A binder for this site on the purine nucleoside phosphorylase of Halobacillus has to pair with a mostly polar surface. Its loops present histidines, glutamines and arginines, with only scattered nonpolar patches, so each buried polar group needs a partner to replace the water it loses. All structures and outcomes here are predicted by computation, and none is measured.

Target sequence: MHEPFKAETLRQYSCFTNHENIIAGLTTRQGGHSERPFNTLNMGLHVQDESDTVLRNRKELAQETGFPLENWIIGEQIHDIRVKVAGNGEKGKGVFSHESAVAGVDGLITNQPGLLLGAFYADCVPLFFYAPVSGWIGIAHAGWKGTVRNMVSQMIGHLTEQGCSIEEIELVIGPCISEEHYEVDQRVYDQIPMGFQGESAVPVSSGKYKLDLKKLNESMALKSGLHKENVRVSGLCTYEEENLFYSHRRDQGQTGRMLGFIGLKG

Starting design, a 71-residue minibinder: GVDSMSYEELDKLSKEVNAYKNNKEFLSGLSDDDKNFFFNYTNDGSAKALDKEELEILKEILKKFVEFAKQ

This is the structural model for those sequences.
């Protein structure tokens, strides 16, 4: 099984590299201007870093991707499952201030070339979607709450509403916190749909479980009808790879954010 | 007080917990369940997406923080 993410530059790992019409990836923590605890490539305006520094970091990535900042679209991402079909009317939202983000959404899809869809991560699951026949892309943020409420199914549903066939839809599940480092309590476990509990969560003590968010999202994608050959899962762990990625759990909330991104060239 | 805060005020105070220089000491005094809840919530979550029980858990954690920060 091949790792779907490859080091592209110091600042980013890329996926979907077999598709020339798109770019997709996740930033690292390297190659930016931020100071501790955000050293060095914090992409999030909504953490306690200096705004001008974050904007400098974003400009570095914009140059690397070839998508200018004014063409980025960023959702608010509130651990819900709402999806927005984004177009030219949303350009620049969330880019120069967090308050301007697309309100209340954790997922974005588009078929418009030249737009970069973005979301922020520090342990939560990046979900990257591409429908190459219909020309649709998507990105979603899935923490445990979005995962158990089936964020994957919501994204697939919105893509099929736009005319994508389920057979064409490809999903890459990105670097995130791995099972070994993700202990949850009974309240989280009880919200995992019954058919997925045994394969995705392992008891470790009274009322405590190790939760495999990668496996849970993968299983939900297959249950939603994606073909097995169209679902790829990163083996990279944000907690373990401390030189590459921010981890909210590892650093007890004092950390920056990676940007996950996807764009149609053109 | 905390009980009367808007969703936006609760989110802002939660970010102050994460920015507090002694936040590891504060967090270590929480139960494991409250700590896990708080870590999940503060990882880009929003108070407006919490259900009623979760919102009460958040408010209790934040009341403890306000008292801790006075010391």

Each mutant is built on and compared with the incumbent, the best design so far. All substitutions are in the binder.

A49→K replaces a loop alanine that rests against target I78. The mutant is expected to fall far short of the starting design in binding. It cannot be placed reliably on the target, so the cause is uncertain, but a long, positively charged side chain may suit this position poorly.

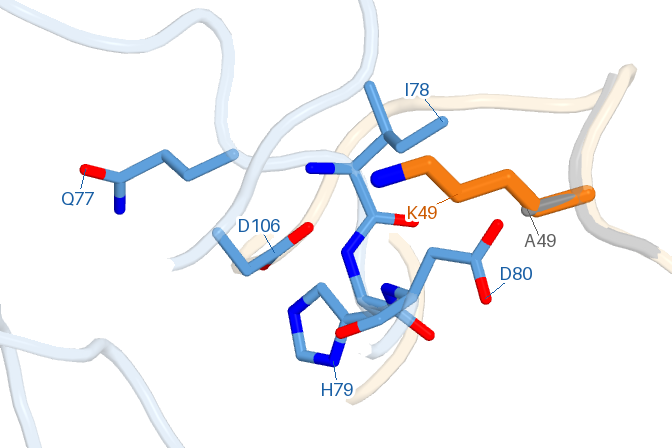
A49→K laid onto the incumbent's pose near target Q77, I78, H79 and D80, with the old side chain gray, the new one orange and target residues blue. The close-ups each come from a single predicted structure, whose polar contacts are dashed; the text goes by what most predictions agree on, which may be fewer bonds.

Y20→H alters a loop residue that only grazes target Q254. The predicted result is near parity with the incumbent, which is retained, as in every tie. Histidine makes the same marginal contact, suggesting that the type of ring matters little.

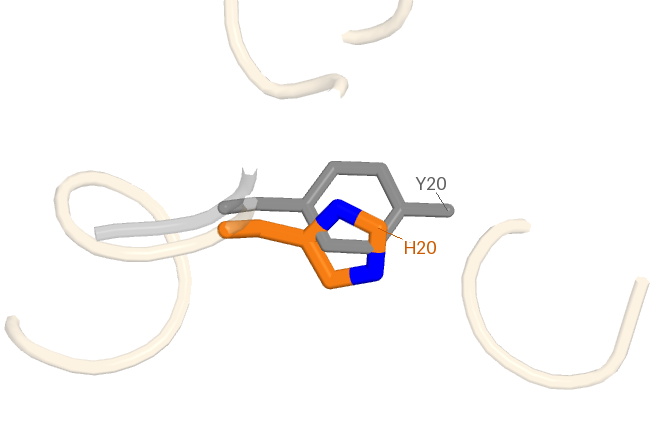
Y20→H, with no target residue close enough to be drawn.

F39→S and T42→Y fall in helix 3, where F39 lies against target Q252, and both its backbone and T42 hydrogen-bond to target H248. The mutant is predicted to lose affinity. No dependable pose emerges. Lost nonpolar bulk at 39 or crowding at 42 could be responsible, and the two cannot be separated.

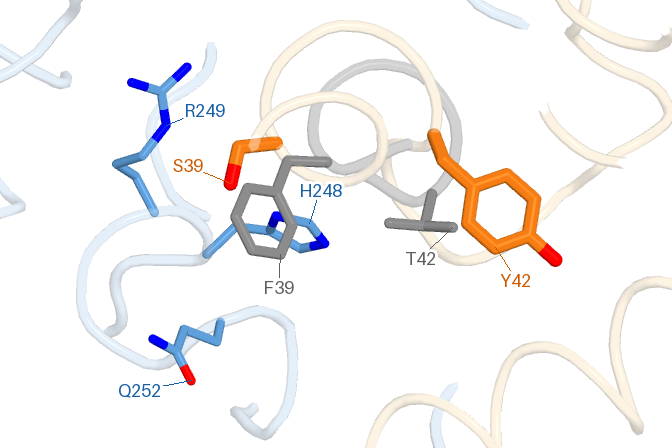
F39→S and T42→Y with target H248, R249 and Q252.

F39→L exchanges the same ring, beside target Q252, for a branched aliphatic chain. This mutant is expected to surpass the incumbent by a wide margin and takes its place. L39 keeps both contacts and also packs against target H248. Elsewhere, binder K35 gains a hydrogen bond to target Q252, while binder D32 approaches the like-charged target E183. Leucine probably fits this space better than a rigid ring.

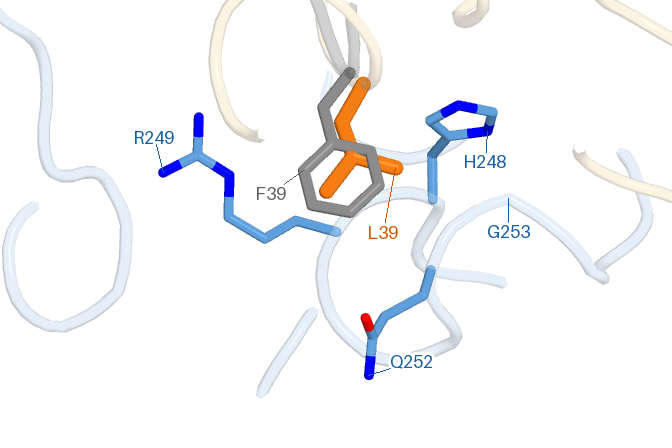
F39→L with target H248, R249, Q252 and G253.

N18→I changes a helix 1 residue that touches target G253 and hydrogen-bonds through its backbone to target Q254. Computed binding improves, and the substitution is carried forward. Both contacts persist, and isoleucine may cover the glycine at a lower desolvation cost. Distant changes complicate that reading: binder D51 and E53 gain salt bridges to target R187, while binder K35 and D44 lose hydrogen bonds.

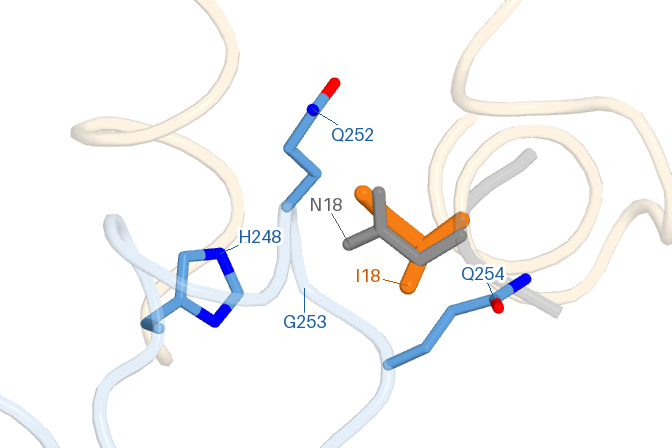
N18→I with target H248, Q252, G253 and Q254.

I18→S shrinks the residue on target G253, and the accompanying D33→E lengthens a helix 3 aspartate that pairs with target K208 beside the acidic target D185. Predicted affinity drops sharply, and the model settles on no trustworthy complex. Serine may give up packing, or glutamate may press its charge toward D185, but neither is tested alone.

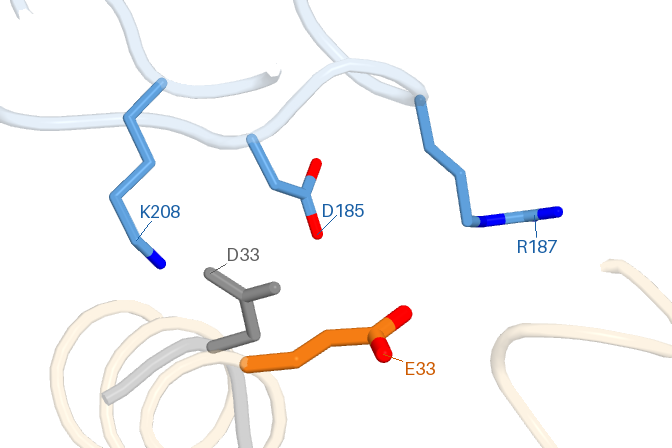
D33→E laid onto the incumbent's pose, with target D185, R187 and K208.

K35→R and E53→Q alter a helix 3 lysine that skims target Q252 and a helix 4 glutamate salt-bridged to target R187. The mutant is expected to bind about as well as the incumbent. R35 finds no stable partner and Q53 only brushes R187, while binder A19 and D44 gain packing. The salt bridge appears either dispensable or offset by these adjustments.

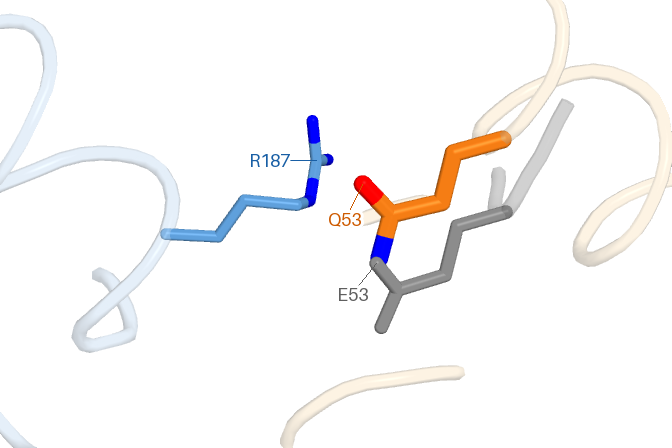
E53→Q from the double mutant, with target R187.

N43→H replaces a loop asparagine that hydrogen-bonds to target R257 and the backbone of target A122, lies against target H248, and bonds through its own backbone to target H79. The result is a large loss in predicted binding. No reliable pose is obtained, but the bulkier ring probably cannot reproduce the amide's hydrogen bonds in so enclosed a space.

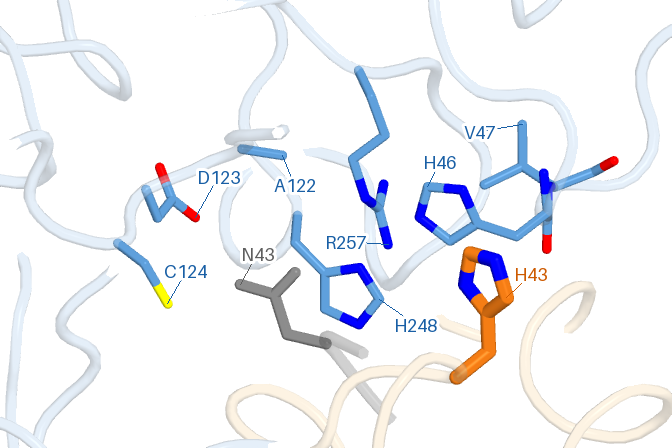
N43→H laid onto the incumbent's pose, among target H46, A122, D123, H248 and R257.

N40→D comes together with A49→N. In helix 3, N40 sits against target W144 and Y182 and hydrogen-bonds to target Y182 and R249, while the backbone of A49 now bonds to target K145. The mutant is predicted to gain affinity and becomes the incumbent. D40 keeps the W144 and Y182 contacts and forms a salt bridge with R249, and N49 hydrogen-bonds to the backbone of target I78. Either could explain the gain, which comes although binder D51 and E53 lose their bridges to target R187.

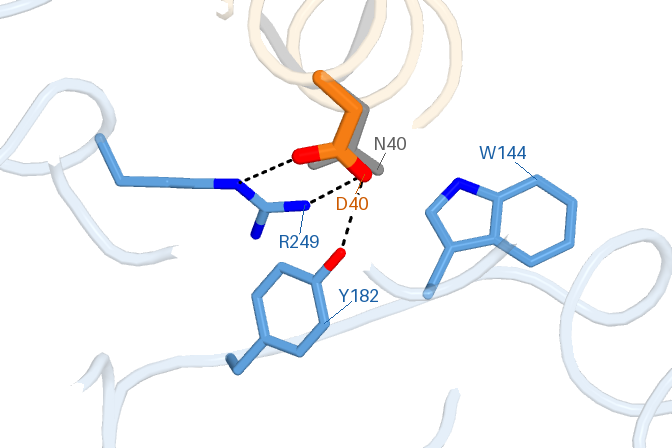
N40→D with target W144, Y182 and R249.

D44→T and G45→Y change adjacent loop residues. D44 hydrogen-bonds to target H46 and Q77 and pairs with target R257, whereas G45 scarcely reaches target H79. The mutant is expected to bind less well than the incumbent. T44 bonds to H79 instead, Y45 only grazes H46, and the hydrogen bonds of binder N43 are rearranged. Loss of the carboxylate is a plausible cause, though the tyrosine may contribute.

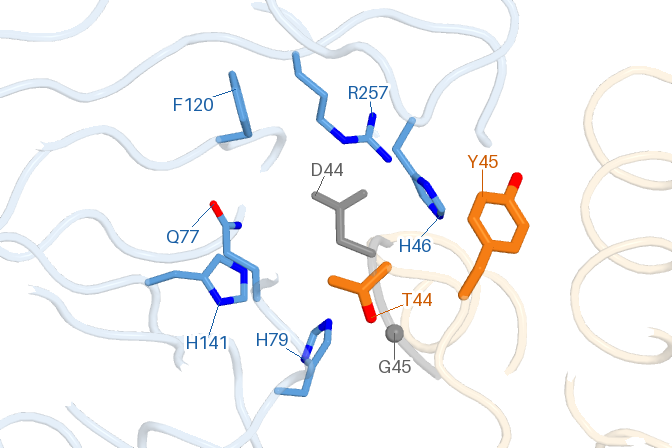
D44→T and G45→Y with target H46, Q77, H79 and R257.

G45→A adds a methyl group to the glycine bordering target H79. Modelled binding is essentially unchanged. Alanine now rests against H79, so there seems to be room for a small side chain but little reward for it.

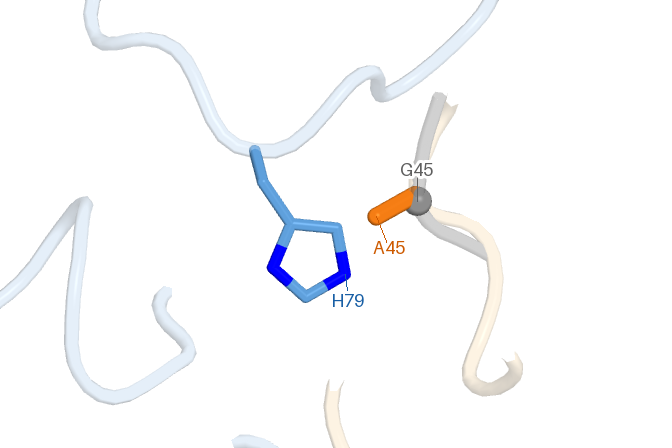
G45→A with target H79.

E53→Q, on its own, neutralizes a glutamate that by now makes only slight contact with target R187. The mutant is predicted to keep roughly the incumbent's affinity. Glutamine is equally peripheral, consistent with this charge contributing little.

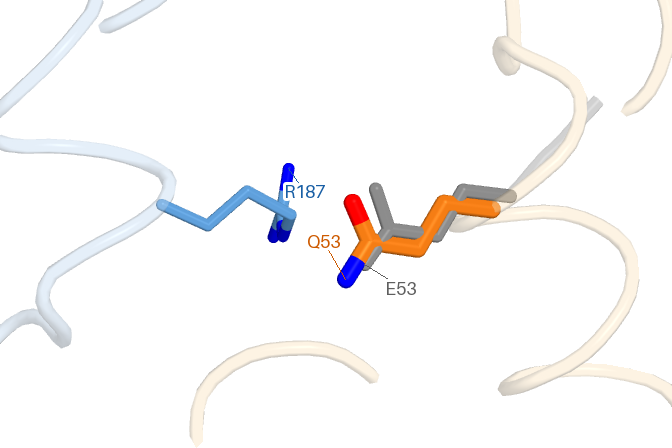
E53→Q as a single substitution, with target R187.

K15→N shortens a helix 1 residue at the fringe of target Q48. The mutant is expected to about equal the incumbent in binding. The contact stays faint, which probably explains why removing the charge has so little effect.

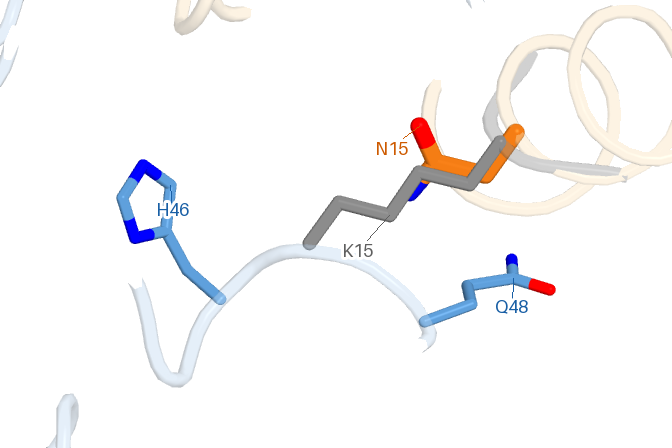
K15→N with target H46 and Q48.

Y20→L removes the ring from a residue whose backbone now hydrogen-bonds to target Q254. Computed binding is on a par with the incumbent. The backbone bond survives, as suits a contact that needs no particular side chain, although binder N23 loses its own bond to Q254.

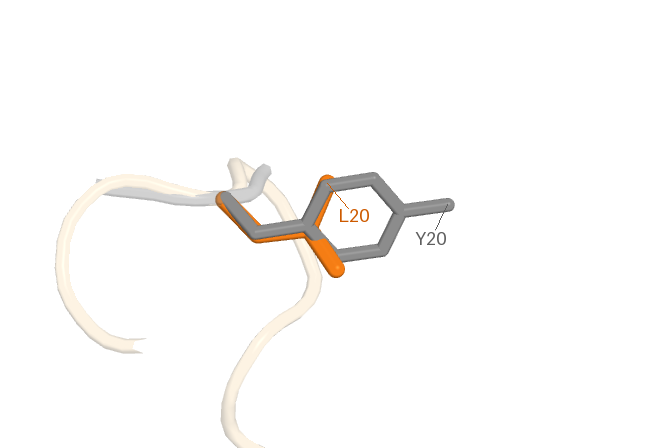
Y20→L, with no target residue within drawing distance.

N49→Q extends the amide that bonds to the backbone of target I78. Affinity is predicted to stay about the same. Q49 trades that bond for packing against target I78 and D80 and a backbone hydrogen bond to target K145, apparently an even exchange.

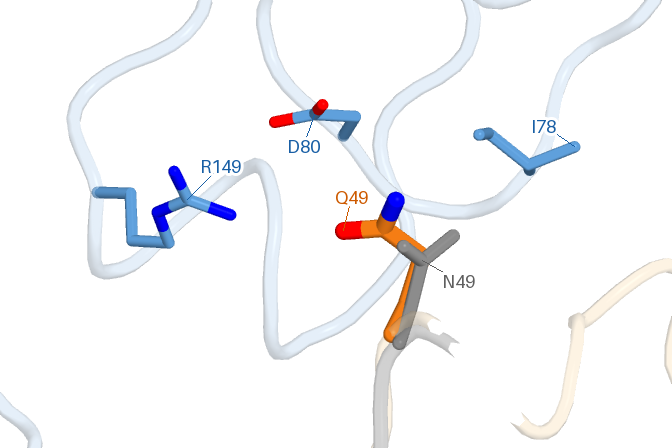
N49→Q with target I78, D80 and R149.

The best design overall carries N18→I, F39→L, N40→D and A49→N. It has a confidently modelled interface and is predicted to bind far better than the start.

Its sequence is: GVDSMSYEELDKLSKEVIAYKNNKEFLSGLSDDDKNFFLDYTNDGSAKNLDKEELEILKEILKKFVEFAKQ

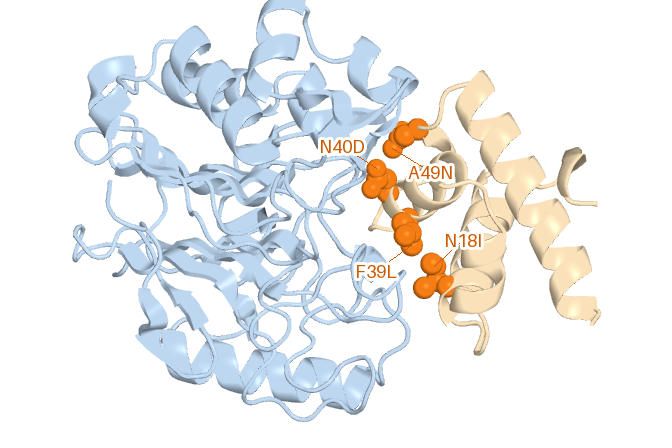
The final complex, with the target pale blue, the binder pale orange and the side chains that differ from the start as orange spheres.

The predictions favor an interface carried by binder helix 3 and the loop after it. Leucine at 39, against target H248 and Q252, gives the largest gain, and isoleucine at 18 is preferred beside target G253. The polar core is best served by asparagine at 43, reaching the backbone of target A122, and by aspartates at 40 and 44, facing target R249 and R257, although each aspartate is tested only alongside another change. T42 and D33 are likewise worth keeping on the evidence of double mutants, and either neutral amide suits position 49. Binder E54 bridges target K145 and R187 but is untested.

Binder positions 15, 20, 35 and 53 tolerate the substitutions tried, and 45 accepts alanine. The predictions argue strongly against lysine at 49, histidine at 43 and serine at 18 combined with glutamate at 33. They also disfavor serine at 39 with tyrosine at 42, and threonine at 44 with tyrosine at 45.